# Shaping a nanobody against a Bacteroidota protein

The target was a mannosyl-glycoprotein endo-beta-N-acetylglucosamidase-like domain-containing protein from Bacteroidota.

Target sequence: MKKIVFALLLLVFNQSVQSQQSNKPKLQAMYDAIKAAGILHPDFVMAQCIQETGWLSCKKCCLRYHNLFGFYIKGNKCKKFESDEECIAYYKTWQDKRYTKWRKKHPKADYYHFLKSVGYATGDKYTAELKPKVAWVRKNLKL

Starting nanobody, numbered sequentially along its chain: DVQLQASGGGSVQAGGSLRLSCVASQNVERFLLTGWYRQVPGSQRERVALIFAGSEKYAGSVEGRFTISRDNAKNSIYLQMNNLKPEDSAVYYCRAYTDDDYWGQGTQVTVSS

Every structure and binding outcome here was predicted by a computer model, and none was measured.

## The loops against the target's helices

The first round made the substitution T98Y in the binder's CDR3, where threonine had rested against the target's T93. By the model, the variant was far less likely to bind. It could not be placed reliably on the target, perhaps because an aromatic ring needed more room than this spot offered.

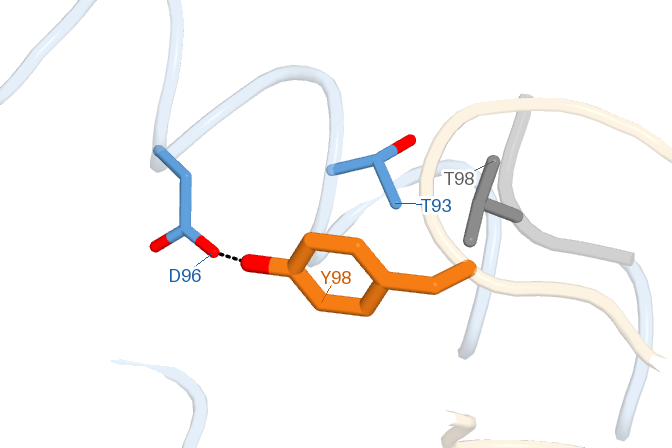
T98Y beside target T93 and D96, with the old side chain in gray, the new one in orange and target residues in blue. Throughout, dashed lines are the polar contacts of just the one model drawn; the text follows the consensus of the predictions, so the two can differ.

Next came F52N in CDR2, where the phenylalanine had lain against the target's E85 and I88. The result was a much poorer predicted binder, with no dependable binding arrangement. A small, polar asparagine probably could not replace the ring's broad nonpolar contact.

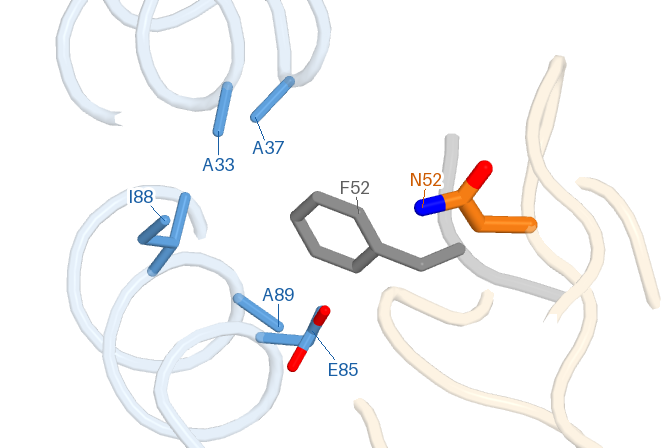
F52N, overlaid on the earlier design's pose, with target A33, A37, E85, I88 and A89.

Over in CDR1, L32A shortened a leucine that had touched the target's A37, A89 and K92. This was computed to be strongly unfavorable, and the complex became uncertain. Leucine had bridged two helical stretches of the target, a span that a methyl group was presumably too short to cover.

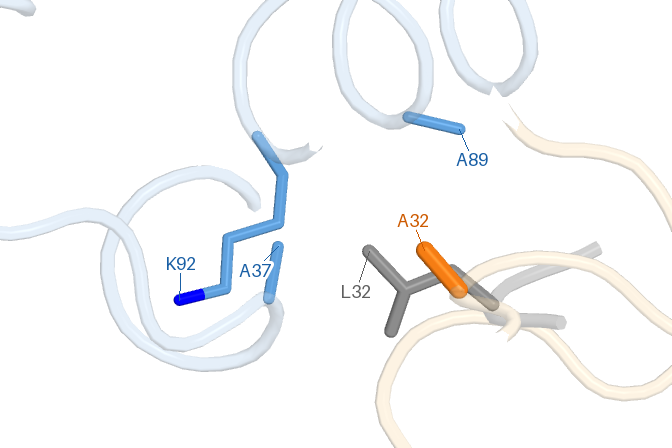
L32A with target A37, A89 and K92.

One position along, L33F replaced a leucine that had sat against the target's E85 and E86. Binding became far less likely, by the model. No trustworthy structure emerged, but the larger, rigid ring may have crowded the helix.

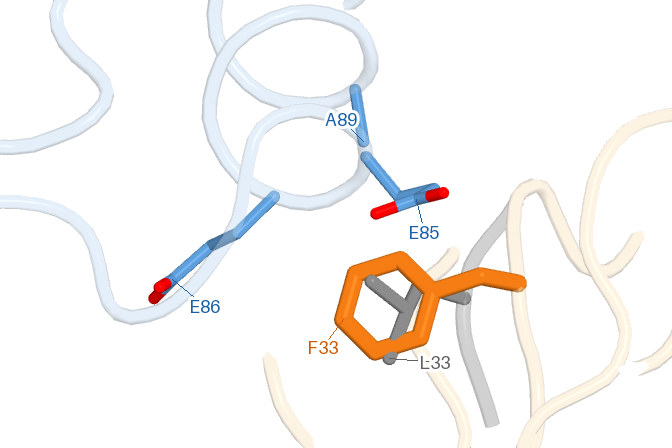
L33F with target E85, E86 and A89.

Back in CDR2, L50M changed a residue that had made no consistent contact with the target. The variant was a better predicted binder and became the running best. The methionine reached the target's E85, suggesting that a flexible, unbranched chain could extend where leucine could not. M50 was carried forward.

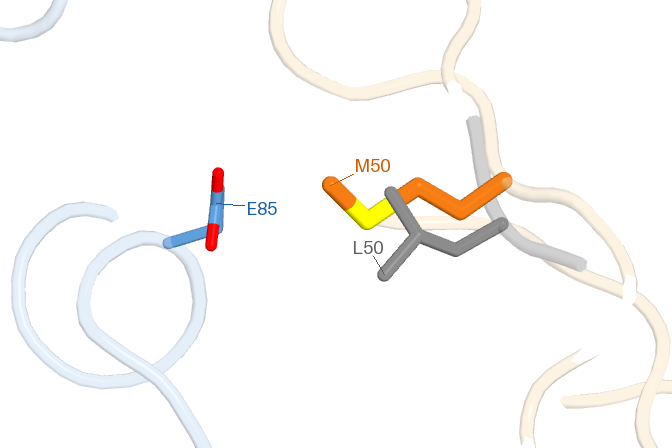
L50M with target E85.

In CDR3, Y97T exchanged a tyrosine that, in the running best, leaned on the target's E86 and A89. The model rated this design far less likely to bind and found no convincing placement for it. Threonine kept a hydroxyl group, but probably lacked the reach and flat surface needed to cover the helix.

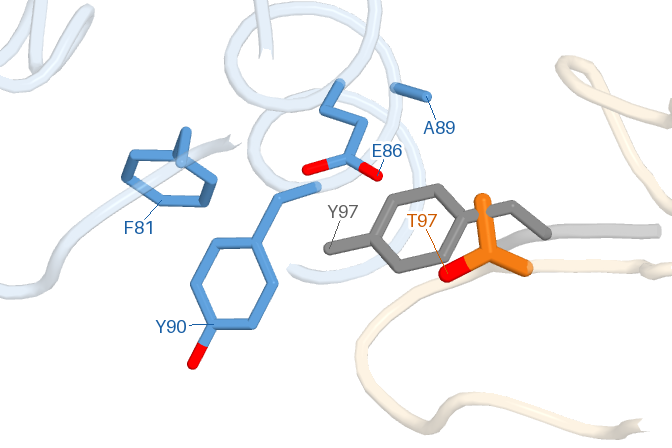
Y97T with target F81, E86, A89 and Y90.

Then came T98L, at a threonine that by now only grazed the target's A89, Y90 and T93. It gave a much poorer predicted binder, whose position on the target was unresolved. Taken with tyrosine, leucine suggested that bulky, largely nonpolar side chains were a poor fit here.

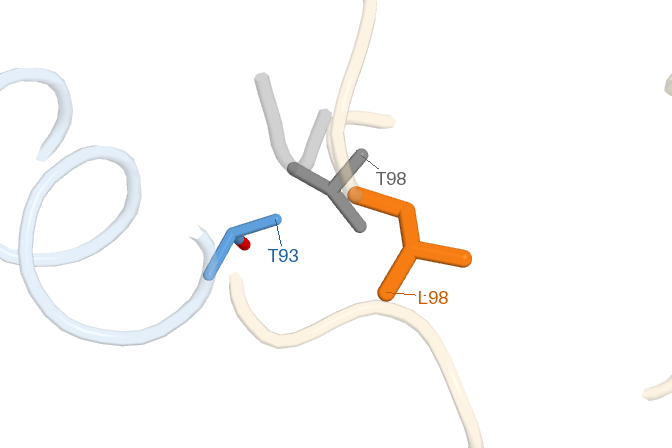
T98L with target T93.

## CDR1 and CDR2, around the target's alanines

The substitution A53G removed a CDR2 methyl group that had nestled against the target's A36. Small as it was, the change was computed to be strongly unfavorable. Glycine only brushed A36, so lost packing was a plausible cause, perhaps along with a floppier loop.

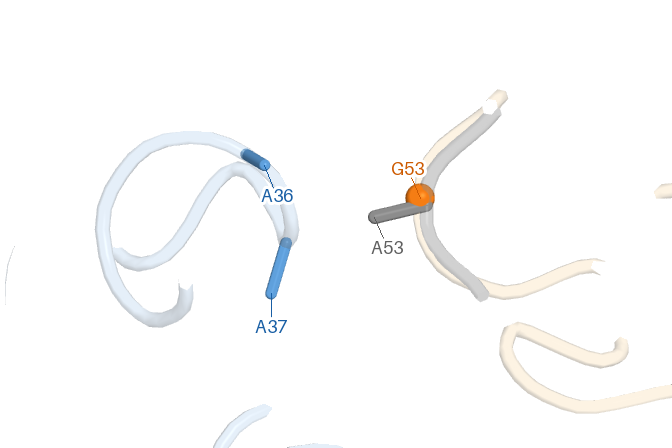
A53G with target A36 and A37.

With L32G, CDR1 gave up the side chain that had met the target's A37, A89 and K92. This variant was far less likely to bind, by the model. Only a faint touch on A89 remained at that position, supporting the idea that leucine's bulk filled the space between those residues.

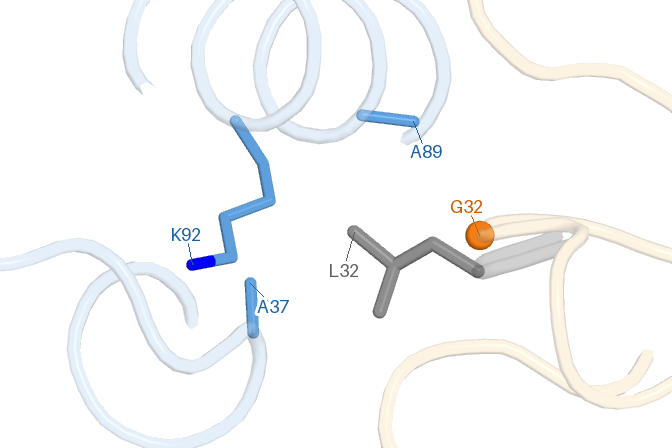
L32G with target A37, A89 and K92.

The next round tried S55T, at a CDR2 serine with no lasting target contact. Predicted binding was essentially unchanged, and the running best kept its serine. Threonine did not engage the target either, which probably explained the indifference.

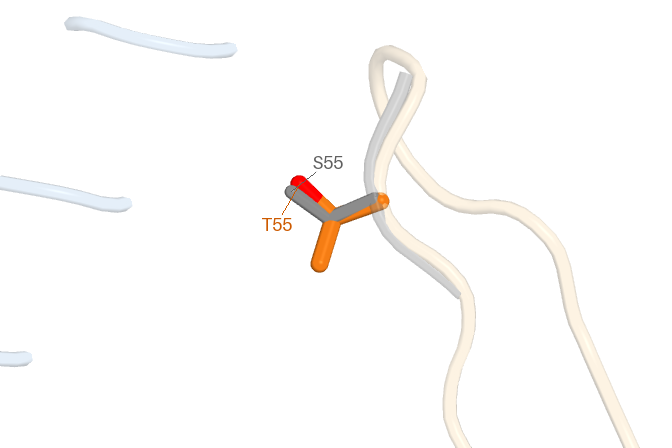
S55T, with no target residue near enough to draw.

## Across the binding face

One round combined E56P/T98D. The binder's E56, in CDR2, had no regular partner on the target, while its T98 lightly touched the target's A89, Y90 and T93. The pair was computed to be favorable, and both substitutions joined M50 in the running best.

P56 still had no steady contact, but D98 pressed against the target's T93 and formed a backbone-to-backbone hydrogen bond with its Y90. Elsewhere, binder R47 gained a hydrogen bond to target S83, and binder Y97 settled against target Y90. A compact, polar aspartate may have seated CDR3 better, and proline may have stiffened CDR2. Neither was tested alone, so the credit could not be assigned.

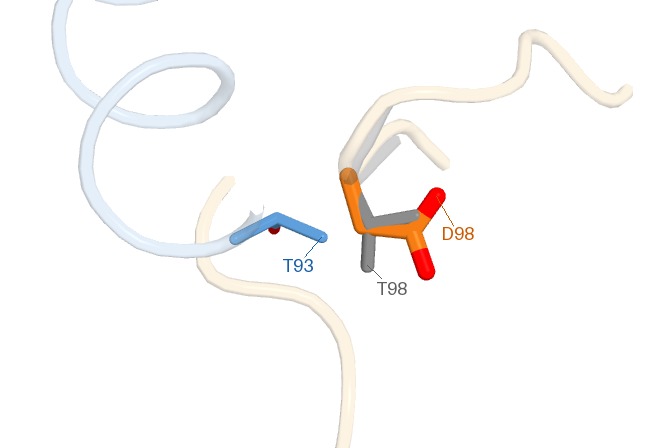
T98D with target T93.

On that background, A53V enlarged the alanine lying against the target's A36. The design was a poorer predicted binder. Valine reached both A36 and A37 on the target, but the hydrogen bond from binder R47 to target S83 disappeared, so the extra bulk may have nudged the nanobody aside. Between glycine and valine, alanine seemed the best-fitting size.

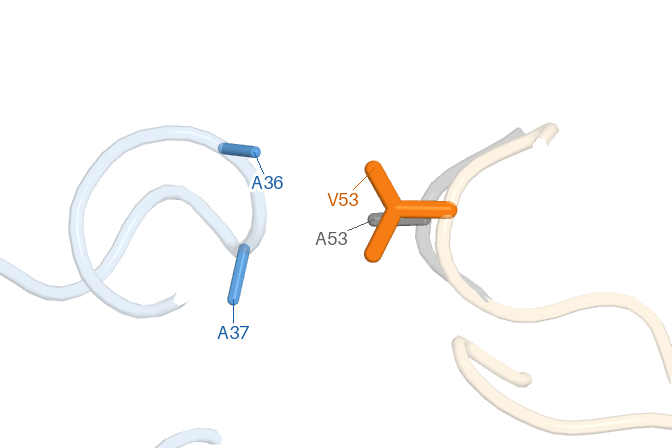
A53V with target A36 and A37.

Another pair, L32V/F52H, altered the leucine touching target A37, A89 and K92 and the phenylalanine touching target E85 and I88. By the model, binding was far less likely, and no clear arrangement of the complex survived. Valine's shorter reach, histidine's greater polarity or both could have been responsible.

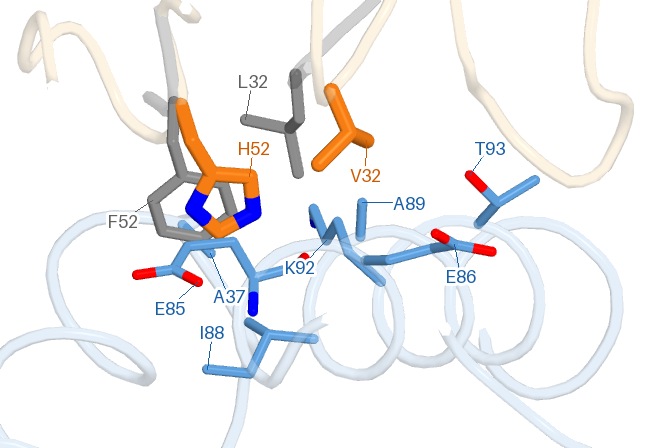
L32V/F52H, overlaid on the earlier design's pose, with target A37, E85, E86, I88, A89, K92 and T93.

## The margins of CDR3 and CDR1

In CDR3, D101S replaced an aspartate that had no persistent contact with the target. The variant was more likely to bind, by the model, and S101 entered the running best. Serine made no steady contact itself, though binder D98 gained a backbone hydrogen bond to target T93 and binder Y97 lost its packing against target Y90. Removing a charge from this acidic loop may have let it resettle, but the contacts gave no clear explanation.

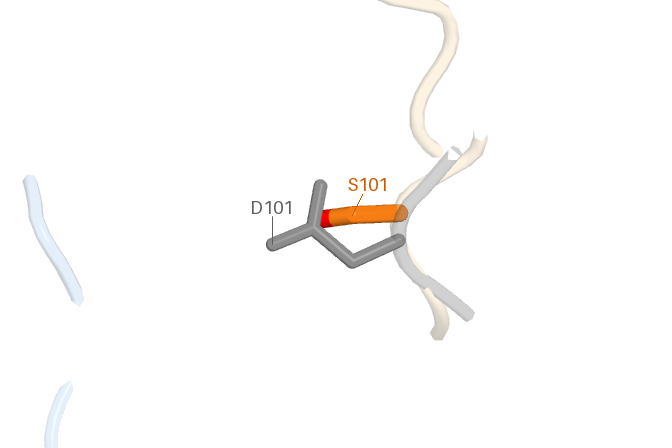
D101S, with no target residue within drawing range.

Next door, D100E lengthened another binder aspartate that lacked a stable target partner. The change was computed to be about neutral and was not kept. Glutamate preserved the charge and found no lasting contact, so the interface probably saw little difference.

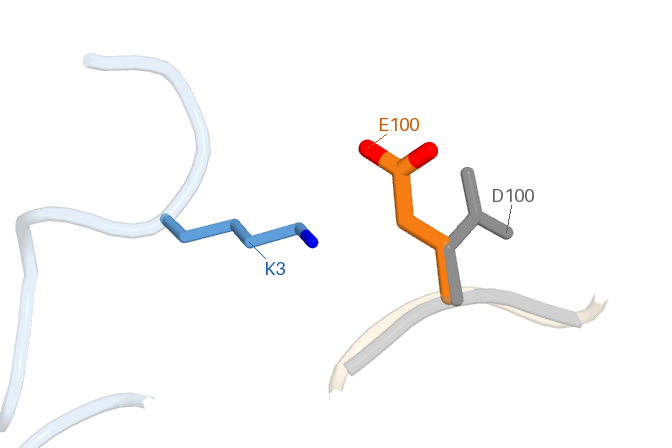
D100E with target K3.

In CDR1, E29A trimmed a glutamate that had not consistently touched the target. The design was about as likely to bind as before, by the model, and the running best stood. Alanine also made no regular contact, suggesting that this side chain mattered little to recognition.

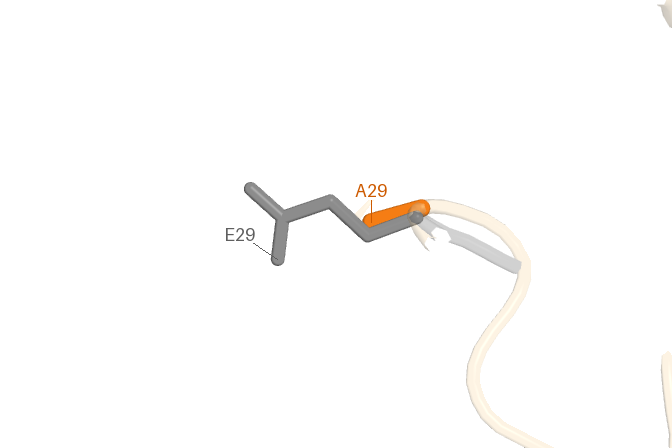
E29A, with no target residue close enough to show.

## The whole interface

The overall best design carried L50M/E56P/T98D/D101S. It was a far better predicted binder than the starting nanobody, and its interface was modelled with confidence.

Final sequence: DVQLQASGGGSVQAGGSLRLSCVASQNVERFLLTGWYRQVPGSQRERVAMIFAGSPKYAGSVEGRFTISRDNAKNSIYLQMNNLKPEDSAVYYCRAYDDDSYWGQGTQVTVSS

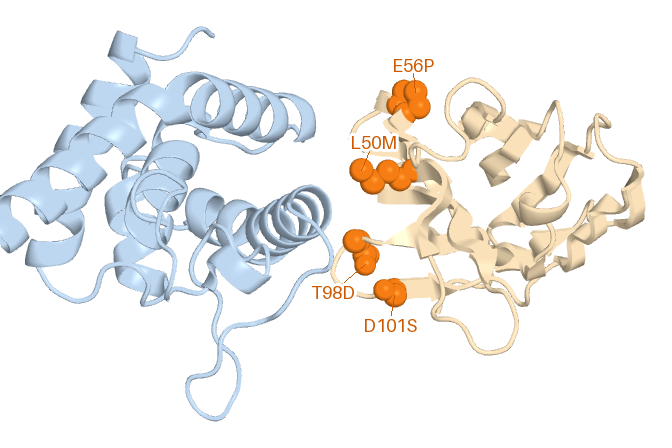
The final complex, with the target in pale blue, the binder in pale orange and side chains that differ from the start as orange spheres.

So what did this target want from a binder? The predictions favored closely sized, largely nonpolar side chains against its helices. The binder's L32 spanned target A37, A89 and K92, and its small A53 fitted against target A36. Aromatic rings suited binder F52, over target E85 and I88, and binder Y97, over target E86 and A89. The binder's L33 and flexible M50 both met target E85, with L33 also covering E86, a reminder that even glutamate offers carbon atoms to pack against.

Around that packing, the predicted complex paired complementary polar groups. Salt bridges ran from binder K57 to target E85, from binder R95 to target E82 and E86, and from binder D99 to target K97. D99 also rested on target Y90 and T93, while the binder's framework Y37 hydrogen-bonded to target E82. None of these binder positions was varied, so their importance was inferred from the structure alone. The predictions also favored a compact aspartate at binder position 98, tested only together with proline at 56, and a neutral serine at 101.

What they argued against was shrinking the binder's L32, trading the rings at 52 or 97 for small polar groups, placing bulky residues at 98 or phenylalanine at 33, and making A53 either smaller or larger. On this surface, the fit of a side chain appeared to matter more than how much of the target it touched.